Interviewer: The target is a LUD domain-containing protein from Peptoniphilus, and the binder is a small designed protein.

Target sequence: MKNGFISEIFETGAEARDYFMNFIKPGRTVAVAGSVTLEELDIYNSLKEKGADVSMHWLDRDYQSSMMKSHMADFFVTSANAVTEDGQILMVDYYGNRISAVTFGKKKVFFFVGRNKVVTDVNSGFNRSLIIAQPQNFKRMELESLKKNMRLDFDRQEDTNIMELTLKHGPKFQDTYVFLINEDLGY

Starting binder sequence: HSPEEERRARKARALLEELRRELAALEASDDGSDGEAHRREVGDMRHLVGFVRFIYLQELARLQ

The two are predicted to dock like this:
Amino acid sequence: MKNGFISEIFETGAEARDYFMNFIKPGRTVAVAGSVTLEELDIYNSLKEKGADVSMHWLDRDYQSSMMKSHMADFFVTSANAVTEDGQILMVDYYGNRISAVTFGKKKVFFFVGRNKVVTDVNSGFNRSLIIAQPQNFKRMELESLKKNMRLDFDRQEDTNIMELTLKHGPKFQDTYVFLINEDLGY
Amino acid sequence: HSPEEERRARKARALLEELRRELAALEASDDGSDGEAHRREVGDMRHLVGFVRFIYLQELARLQ
Repeated sequence: MKNGFISEIFETGAEARDYFMNFIKPGRTVAVAGSVTLEELDIYNSLKEKGADVSMHWLDRDYQSSMMKSHMADFFVTSANAVTEDGQILMVDYYGNRISAVTFGKKKVFFFVGRNKVVTDVNSGFNRSLIIAQPQNFKRMELESLKKNMRLDFDRQEDTNIMELTLKHGPKFQDTYVFLINEDLGY
Repeated sequence: HSPEEERRARKARALLEELRRELAALEASDDGSDGEAHRREVGDMRHLVGFVRFIYLQELARLQ
């Protein structure tokens, strides 16, 4: 079965990051998702060093302006919540920014996926997100809010997985890359 | 066939062979101390093998 993804395999995250940077020319507009996988790979800083015009909606007090810049960017870089053995990409979202970016409007979308994200099927993948990933992500966001003396946008875990996406095929007119990394990344 | 498609097929085959060897070794190792953790690790490795096999078969189909 063809899924329209361009799948690349790497032994390490550093190899995947270095390969990804070959797509980046100075001035390229790139939106970066909030993701522990991408933080562990230092994607944001690597893009800035390459001269990309990088946006990350997460950090700006004027988040709506930052979200619009991310919406208009040419490339989007993200992780997946899971991938199934038969090649489906699973995502959960709260703000809708990741689901919208991977489905429409980008020239290229890049998924960085650690080996720990592979699941047997769709139900297993969304259960993994609910049971394993969401509690850890909520705890991380809670700690960051305390450091910044800011209130969370959402109540406890139930509000953070309000959108689910199963992507069975890369969208037409979009290059969709899946980088499988033979390391555990994120959660 | 393009060189990129052949390269991806070779990498997928190589990783698939590596993971199958790792899985076989994992299935053969049993220290008896934590059967649930071991079964989970075996299961996770099997899922990974399955996905890499899927990638390999996709690349083979492109090389026709």

Every structure and every outcome discussed here is computed by a prediction model; none has been measured in the laboratory. What happens with glutamine in place of Glu4 and methionine in place of Leu19?

Designer: Both sit on the binder's first helix. Glu4 lies near the target's Glu8, a like charge, and Leu19 makes slight contact with the target's Arg115 and Asn182. The variant takes a large predicted loss against the starting design, which stays the best design so far. The model can't place it reliably, so there are no new contacts to read. Removing a like charge might have been expected to help, so the result is unexplained.

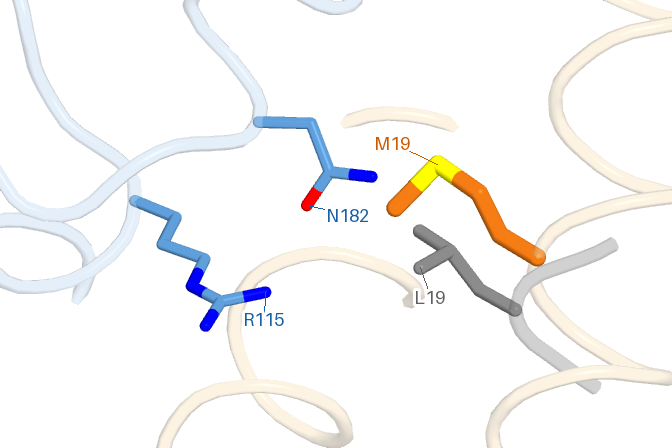
Methionine (orange) in place of Leu19 (gray), near the target's Arg115 and Asn182 (blue). Dashes in these pictures mark polar contacts in a single prediction; the description keeps to bonds found in a majority of the models.

Interviewer: Next, arginine in place of Glu18 and threonine in place of His47?

Designer: Glu18, on the first helix, faces a like charge in the target's Glu11. His47, on the second helix, hydrogen-bonds to the target's Glu85 and also touches Val118, Val119 and Thr120. This variant comes out ahead in the prediction and becomes the best design so far. Arg18 now forms a salt bridge with Glu11, while Thr47 keeps Glu85, Val118 and Val119 but loses the hydrogen bond. Swapping repulsion for attraction at Glu11 probably contributes, though the two changes aren't separated.

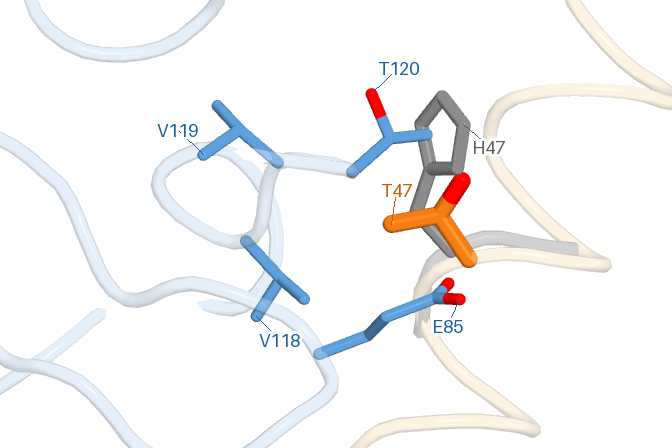
Threonine in place of His47, with the target's Glu85, Val118, Val119 and Thr120.

Interviewer: What about arginine in place of Phe51, together with leucine in place of Arg62?

Designer: Phe51, on the second helix, rests against the target's Val83, Glu85, Val118 and Leu180. Arg62, near that helix's end, hydrogen-bonds to the backbone of the target's Phe5. The pair is predicted to be very harmful, and neither change is kept. No dependable pose comes back. One likely factor is a charged side chain replacing an aromatic one among valines and a leucine, but losing Arg62 could matter too.

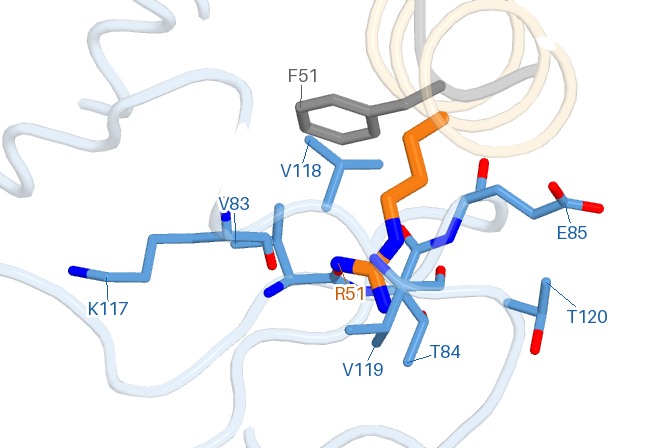
Arginine in place of Phe51, laid onto the earlier design's pose, with the target's Val83, Thr84, Glu85, Lys117, Val118, Val119 and Thr120.

Interviewer: And proline in place of Ala12, with glutamine in place of Glu59?

Designer: Ala12 grazes the target's Ile9 from the first helix; Glu59 grazes Ser7 from the second. The variant scores below the best design so far, a plain predicted loss, so that design stands. Pro12 does press on Ile9, and Gln59 hydrogen-bonds to Ser7's backbone. But Arg7 and Lys11 lose their salt bridges with the target's Glu8, and Arg8 loses its contact there. Proline tends to disrupt helices, which may explain the losses around it.

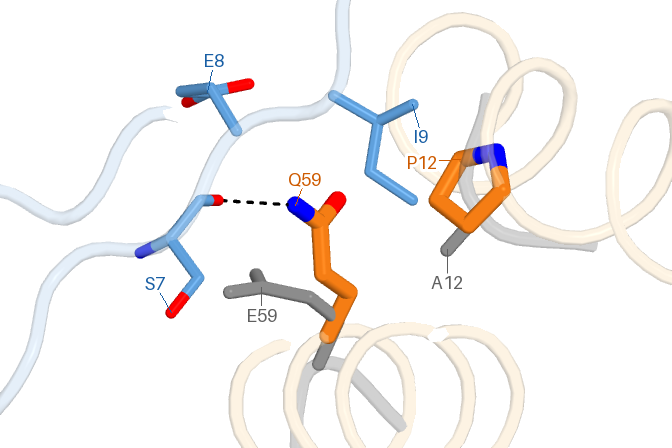
Proline in place of Ala12 and glutamine in place of Glu59, with the target's Ser7, Glu8 and Ile9.

Interviewer: Now a single change, histidine in place of Phe54?

Designer: Phe54, on the second helix, covers the target's Asn3, Asp86 and Gly87. The prediction puts this variant level with the best design so far, so the change is harmless but isn't carried forward. His54 still touches Asp86 and Gly87 and hydrogen-bonds to Asn3, while Thr47 loses its contact with Glu85. A polar ring seems acceptable beside these polar neighbours.

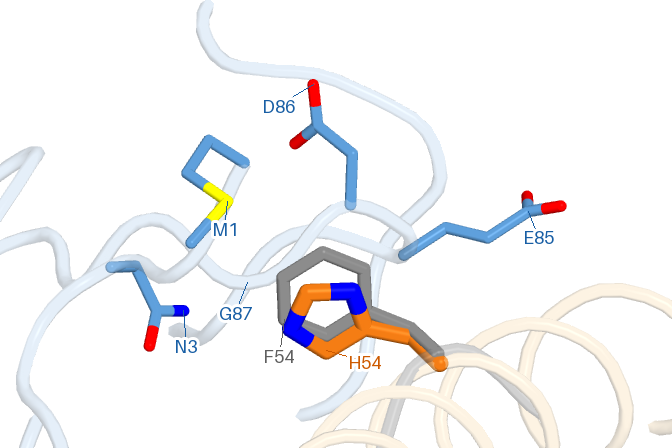
Histidine in place of Phe54, with the target's Met1, Asn3, Glu85, Asp86 and Gly87.

Interviewer: Suppose methionine goes in place of Ala12 and arginine in place of Phe51?

Designer: Ala12 has its slight contact with Ile9, and Phe51 its place against Val83, Glu85, Val118 and Leu180. There is a large predicted loss, and the best design so far is unchanged. Again the model offers no pose to trust. Arginine at position 51 has now appeared in two heavy losses with different partners, which suggests that a charge is unwelcome there without proving it.

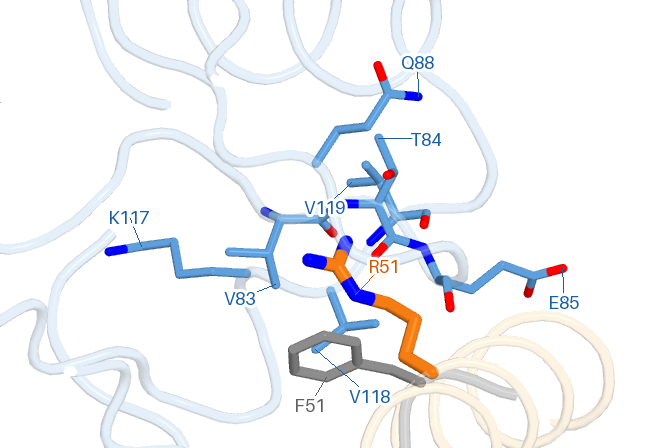
Arginine in place of Phe51, laid onto the earlier design's pose, with the target's Val83, Thr84, Glu85, Gln88, Lys117, Val118 and Val119.

Interviewer: How does arginine in place of Lys11 fare, alongside alanine in place of Val52?

Designer: Lys11, on the first helix, has a salt bridge with the target's Glu8 and a hydrogen bond to Ile9's backbone. Val52, on the second, lightly touches Ile9 and Leu180. The variant falls far behind in the prediction and is dropped. Its pose is too uncertain to interpret. Arginine keeps the positive charge and alanine only trims a minor contact, so the size of the loss has no clear explanation.

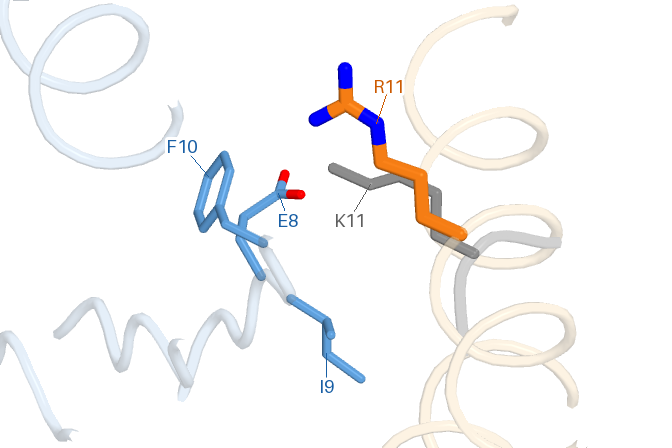
Arginine in place of Lys11, with the target's Glu8, Ile9 and Phe10.

Interviewer: What about tryptophan in place of Leu48, on its own?

Designer: Leu48, on the second helix, leans on the target's Arg115. This change is predicted to be severely harmful, and leucine stays. Yet Trp48 gains contacts, reaching Val118, Ile181 and Asn182 as well as Arg115, with a hydrogen bond to Asn182. Meanwhile Phe54 lets go of Asn3 and Ile55 of Ser7. The larger side chain may unsettle its neighbours; more contacts at one position don't guarantee a better prediction.

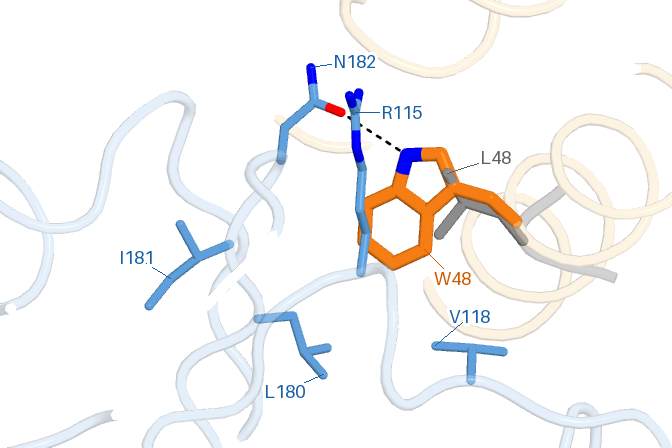
Tryptophan in place of Leu48, with the target's Arg115, Val118, Leu180, Ile181 and Asn182.

Interviewer: And isoleucine in place of Arg7, with glutamine in place of Glu59?

Designer: Arg7 holds a salt bridge with the target's Glu8, and Glu59 lightly touches Ser7. The outcome is a near tie, so the best design so far keeps its place. Ile7 has no lasting contact with the target, but Gln59 hydrogen-bonds to Glu8 and Arg8 forms a salt bridge with it. Lys11 loses its bonds to Glu8 and Ile9. Neighbouring positive charges can perhaps partly stand in for one another around Glu8.

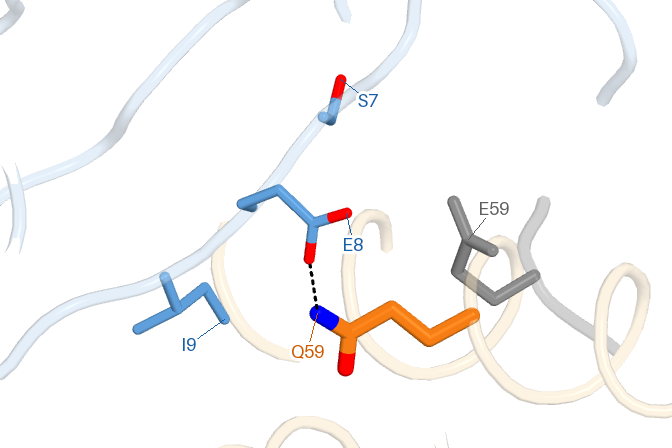
Glutamine in place of Glu59, with the target's Ser7, Glu8 and Ile9.

Interviewer: Next come serine in place of Ala12 and threonine in place of Ile55?

Designer: Ala12 still only brushes Ile9, while Ile55, on the second helix, packs against the target's Ser7, Ile9 and Leu180. The pair brings a plain predicted loss and goes no further. Ser12 behaves much like alanine, but Thr55 keeps only Ile9. Threonine is smaller and more polar than isoleucine, which may suit this greasy contact less well, though the changes came together.

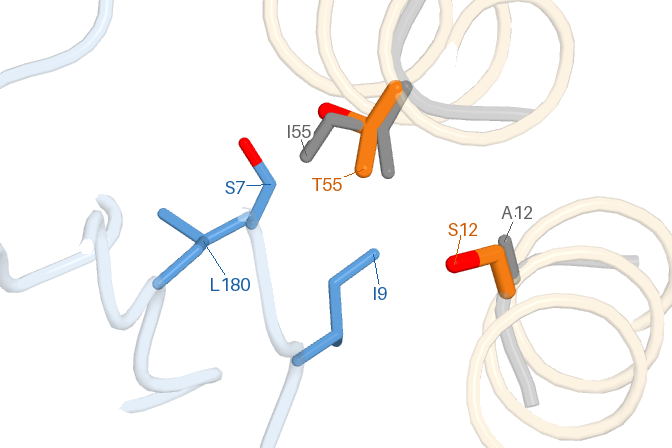
Serine in place of Ala12 and threonine in place of Ile55, with the target's Ser7, Ile9 and Leu180.

Interviewer: Lysine in place of Arg8 and proline in place of Phe51?

Designer: Arg8 lies against the target's Glu8, and Phe51 sits among Val83, Glu85, Val118 and Leu180. Far below the best design so far is where this one scores, and neither change is adopted. No pose is reliable enough to describe. Lysine preserves the charge at position 8, so proline in the middle of a helix is the likelier culprit, but that remains an inference.

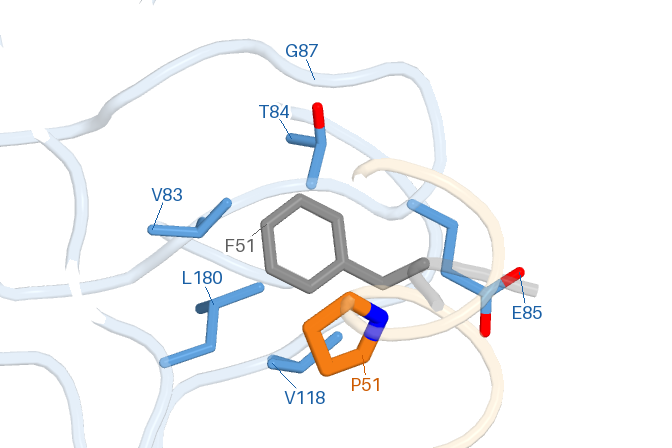
Proline in place of Phe51, with the target's Val83, Thr84, Glu85, Gly87, Val118 and Leu180.

Interviewer: What does tyrosine do in place of Arg18?

Designer: Arg18 is the residue in a salt bridge with the target's Glu11. Replacing it alone is predicted to be harmful, a plain loss, so arginine remains. Tyr18 finds no steady contact with the target, although Arg8 gains one with Ile6. The simplest reading is that a neutral side chain can't replace the charge pairing with Glu11.

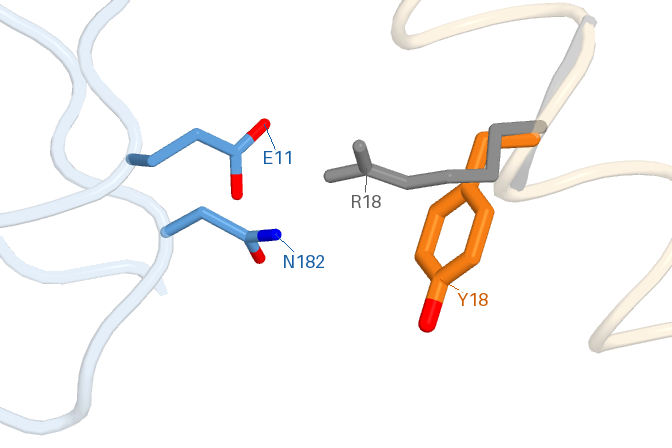
Tyrosine in place of Arg18, with the target's Glu11 and Asn182.

Interviewer: And tyrosine in place of Phe51, again alone?

Designer: Phe51 touches the target's Val83, Glu85, Val118 and Leu180. This variant shows a predicted gain and becomes the best design so far. Tyr51 keeps all four contacts and adds Gly87, while Thr47 loses Glu85. Tyrosine retains the aromatic ring and adds a polar group, which may suit a site that mixes greasy and polar residues.

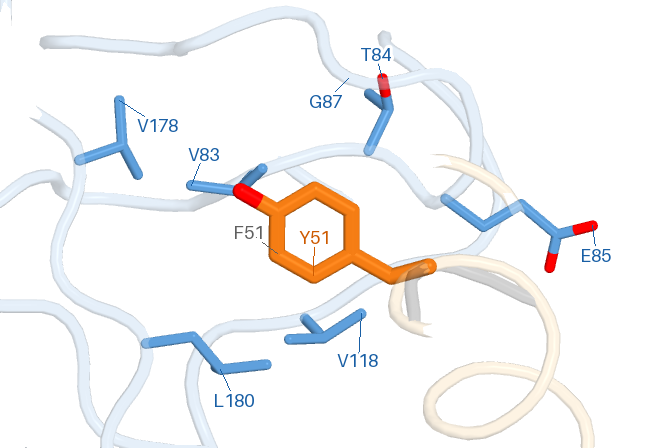
Tyrosine in place of Phe51, with the target's Val83, Thr84, Glu85, Gly87, Val118, Val178 and Leu180.

Interviewer: Then arginine in place of Leu15 and phenylalanine in place of Arg18?

Designer: Leu15, on the first helix, packs against the target's Ile9, and Arg18 pairs with Glu11. The prediction drops sharply, and the best design so far holds. The model settles on no convincing pose. Phenylalanine removes the charge opposite Glu11, a plausible part of the loss, but the share due to Arg15 can't be separated.

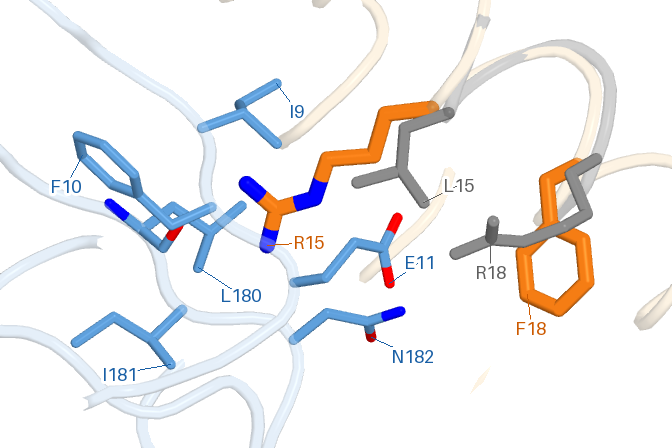
Arginine in place of Leu15 and phenylalanine in place of Arg18, laid onto the earlier design's pose, with the target's Ile9, Phe10, Glu11, Leu180, Ile181 and Asn182.

Interviewer: What about tyrosine in place of Leu15, with glutamine in place of Phe54?

Designer: Leu15 rests on Ile9, while Phe54 covers Asn3, Asp86 and Gly87. Together the changes are predicted to be helpful, and this variant becomes the best design so far. Tyr15 keeps Ile9 and hydrogen-bonds to Glu11, including its backbone. Gln54 keeps Asp86 and Gly87 but gives up Asn3. Tyrosine's ability to combine greasy contact with hydrogen bonding may help, but the pair can't be untangled.

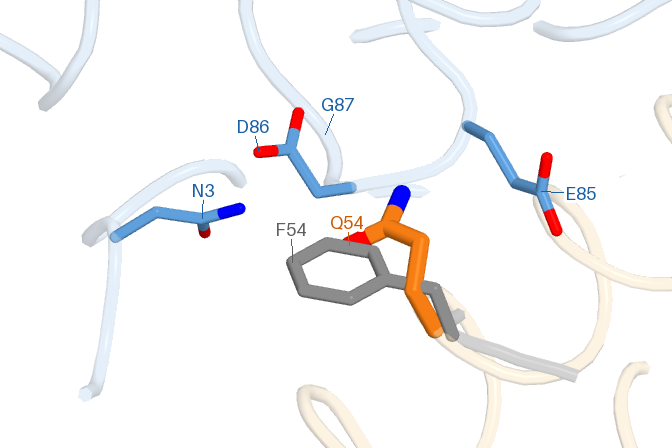
Glutamine in place of Phe54, with the target's Asn3, Glu85, Asp86 and Gly87.

Interviewer: How about leucine in place of both Tyr15 and Tyr51?

Designer: Tyr15 has Ile9 and the hydrogen bonds to Glu11; Tyr51 has Val83, Glu85, Gly87, Val118 and Leu180. The double change costs a great deal in the prediction, and both tyrosines stay. Leu15 retains only Ile9, and Leu51 loses Gly87. Leucine is greasy but can't hydrogen-bond through its side chain, which fits the lost bonds to Glu11.

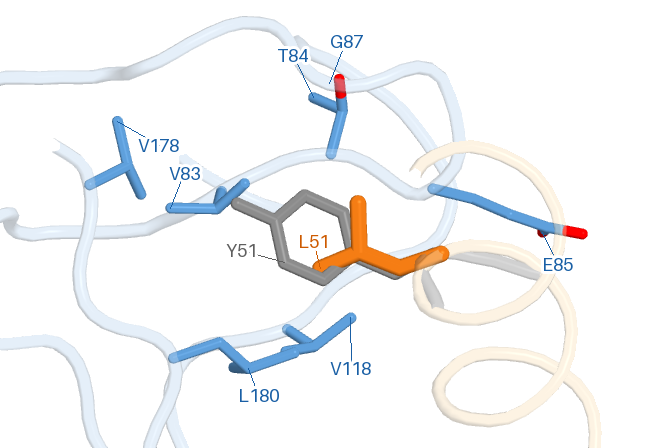
Leucine in place of Tyr51, with the target's Val83, Thr84, Glu85, Gly87, Val118, Val178 and Leu180.

Interviewer: And phenylalanine in place of Tyr15, with glutamine in place of Tyr51?

Designer: The same two tyrosines, with the same contacts, are replaced. The variant lands far behind, so the best design so far is kept. There is no sound pose to examine. Phenylalanine lacks the hydroxyl group and glutamine lacks the aromatic ring, so each gives up something tyrosine offers; which matters more is unknown.

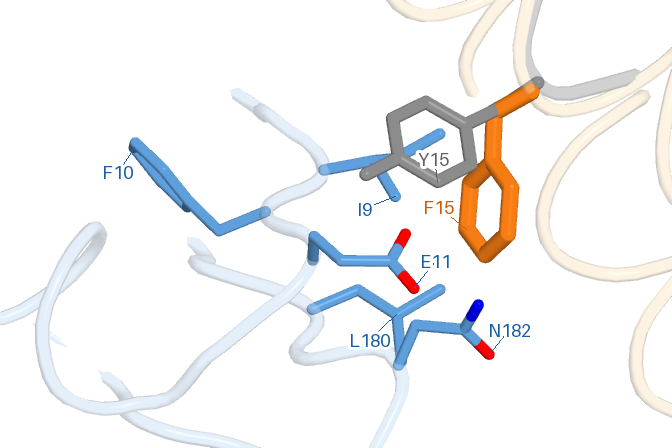
Phenylalanine in place of Tyr15, laid onto the earlier design's pose, with the target's Ile9, Phe10, Glu11, Leu180 and Asn182.

Interviewer: Which design is the overall best?

Designer: The one with Tyr15, Arg18, Thr47, Tyr51 and Gln54, a large predicted gain over the start.

Final binder sequence: HSPEEERRARKARAYLERLRRELAALEASDDGSDGEAHRREVGDMRTLVGYVRQIYLQELARLQ

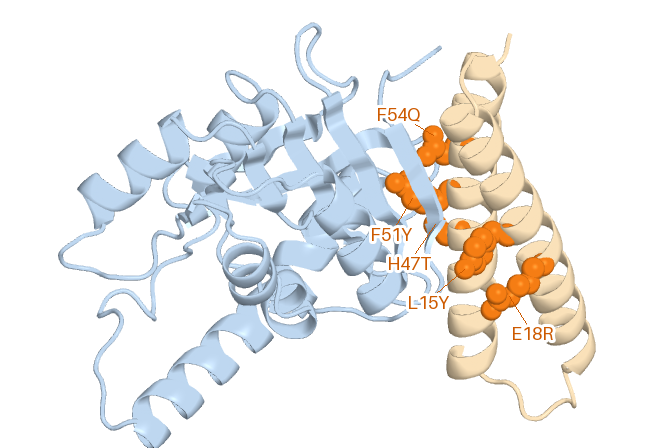
The whole final complex, target pale blue and binder pale orange, with the side chains that differ from the start as orange spheres.

Interviewer: What does this target want from a binder?

Designer: The predictions favor positive charge on the first helix facing the target's acidic residues: Arg7, Arg8 and Lys11 around Glu8, and Arg18 opposite Glu11. Arg18 has the clearest support, since tyrosine alone there scores worse; position 7 looks more forgiving. At position 51, an aromatic side chain is favored, tyrosine over phenylalanine. Arginine, proline, leucine and glutamine there all accompany large losses, though always beside another change. Tyrosine also looks best at position 15, with the same caution. Position 48 favors leucine over bulky tryptophan, and position 55 probably favors greasy isoleucine. Position 54 tolerates polar side chains near Asp86 and Gly87. What to avoid is proline within the helices, lost charge opposite Glu11, and extra bulk at position 48. Ala12 is best left alone, as every variant changing it scores worse, though never by itself.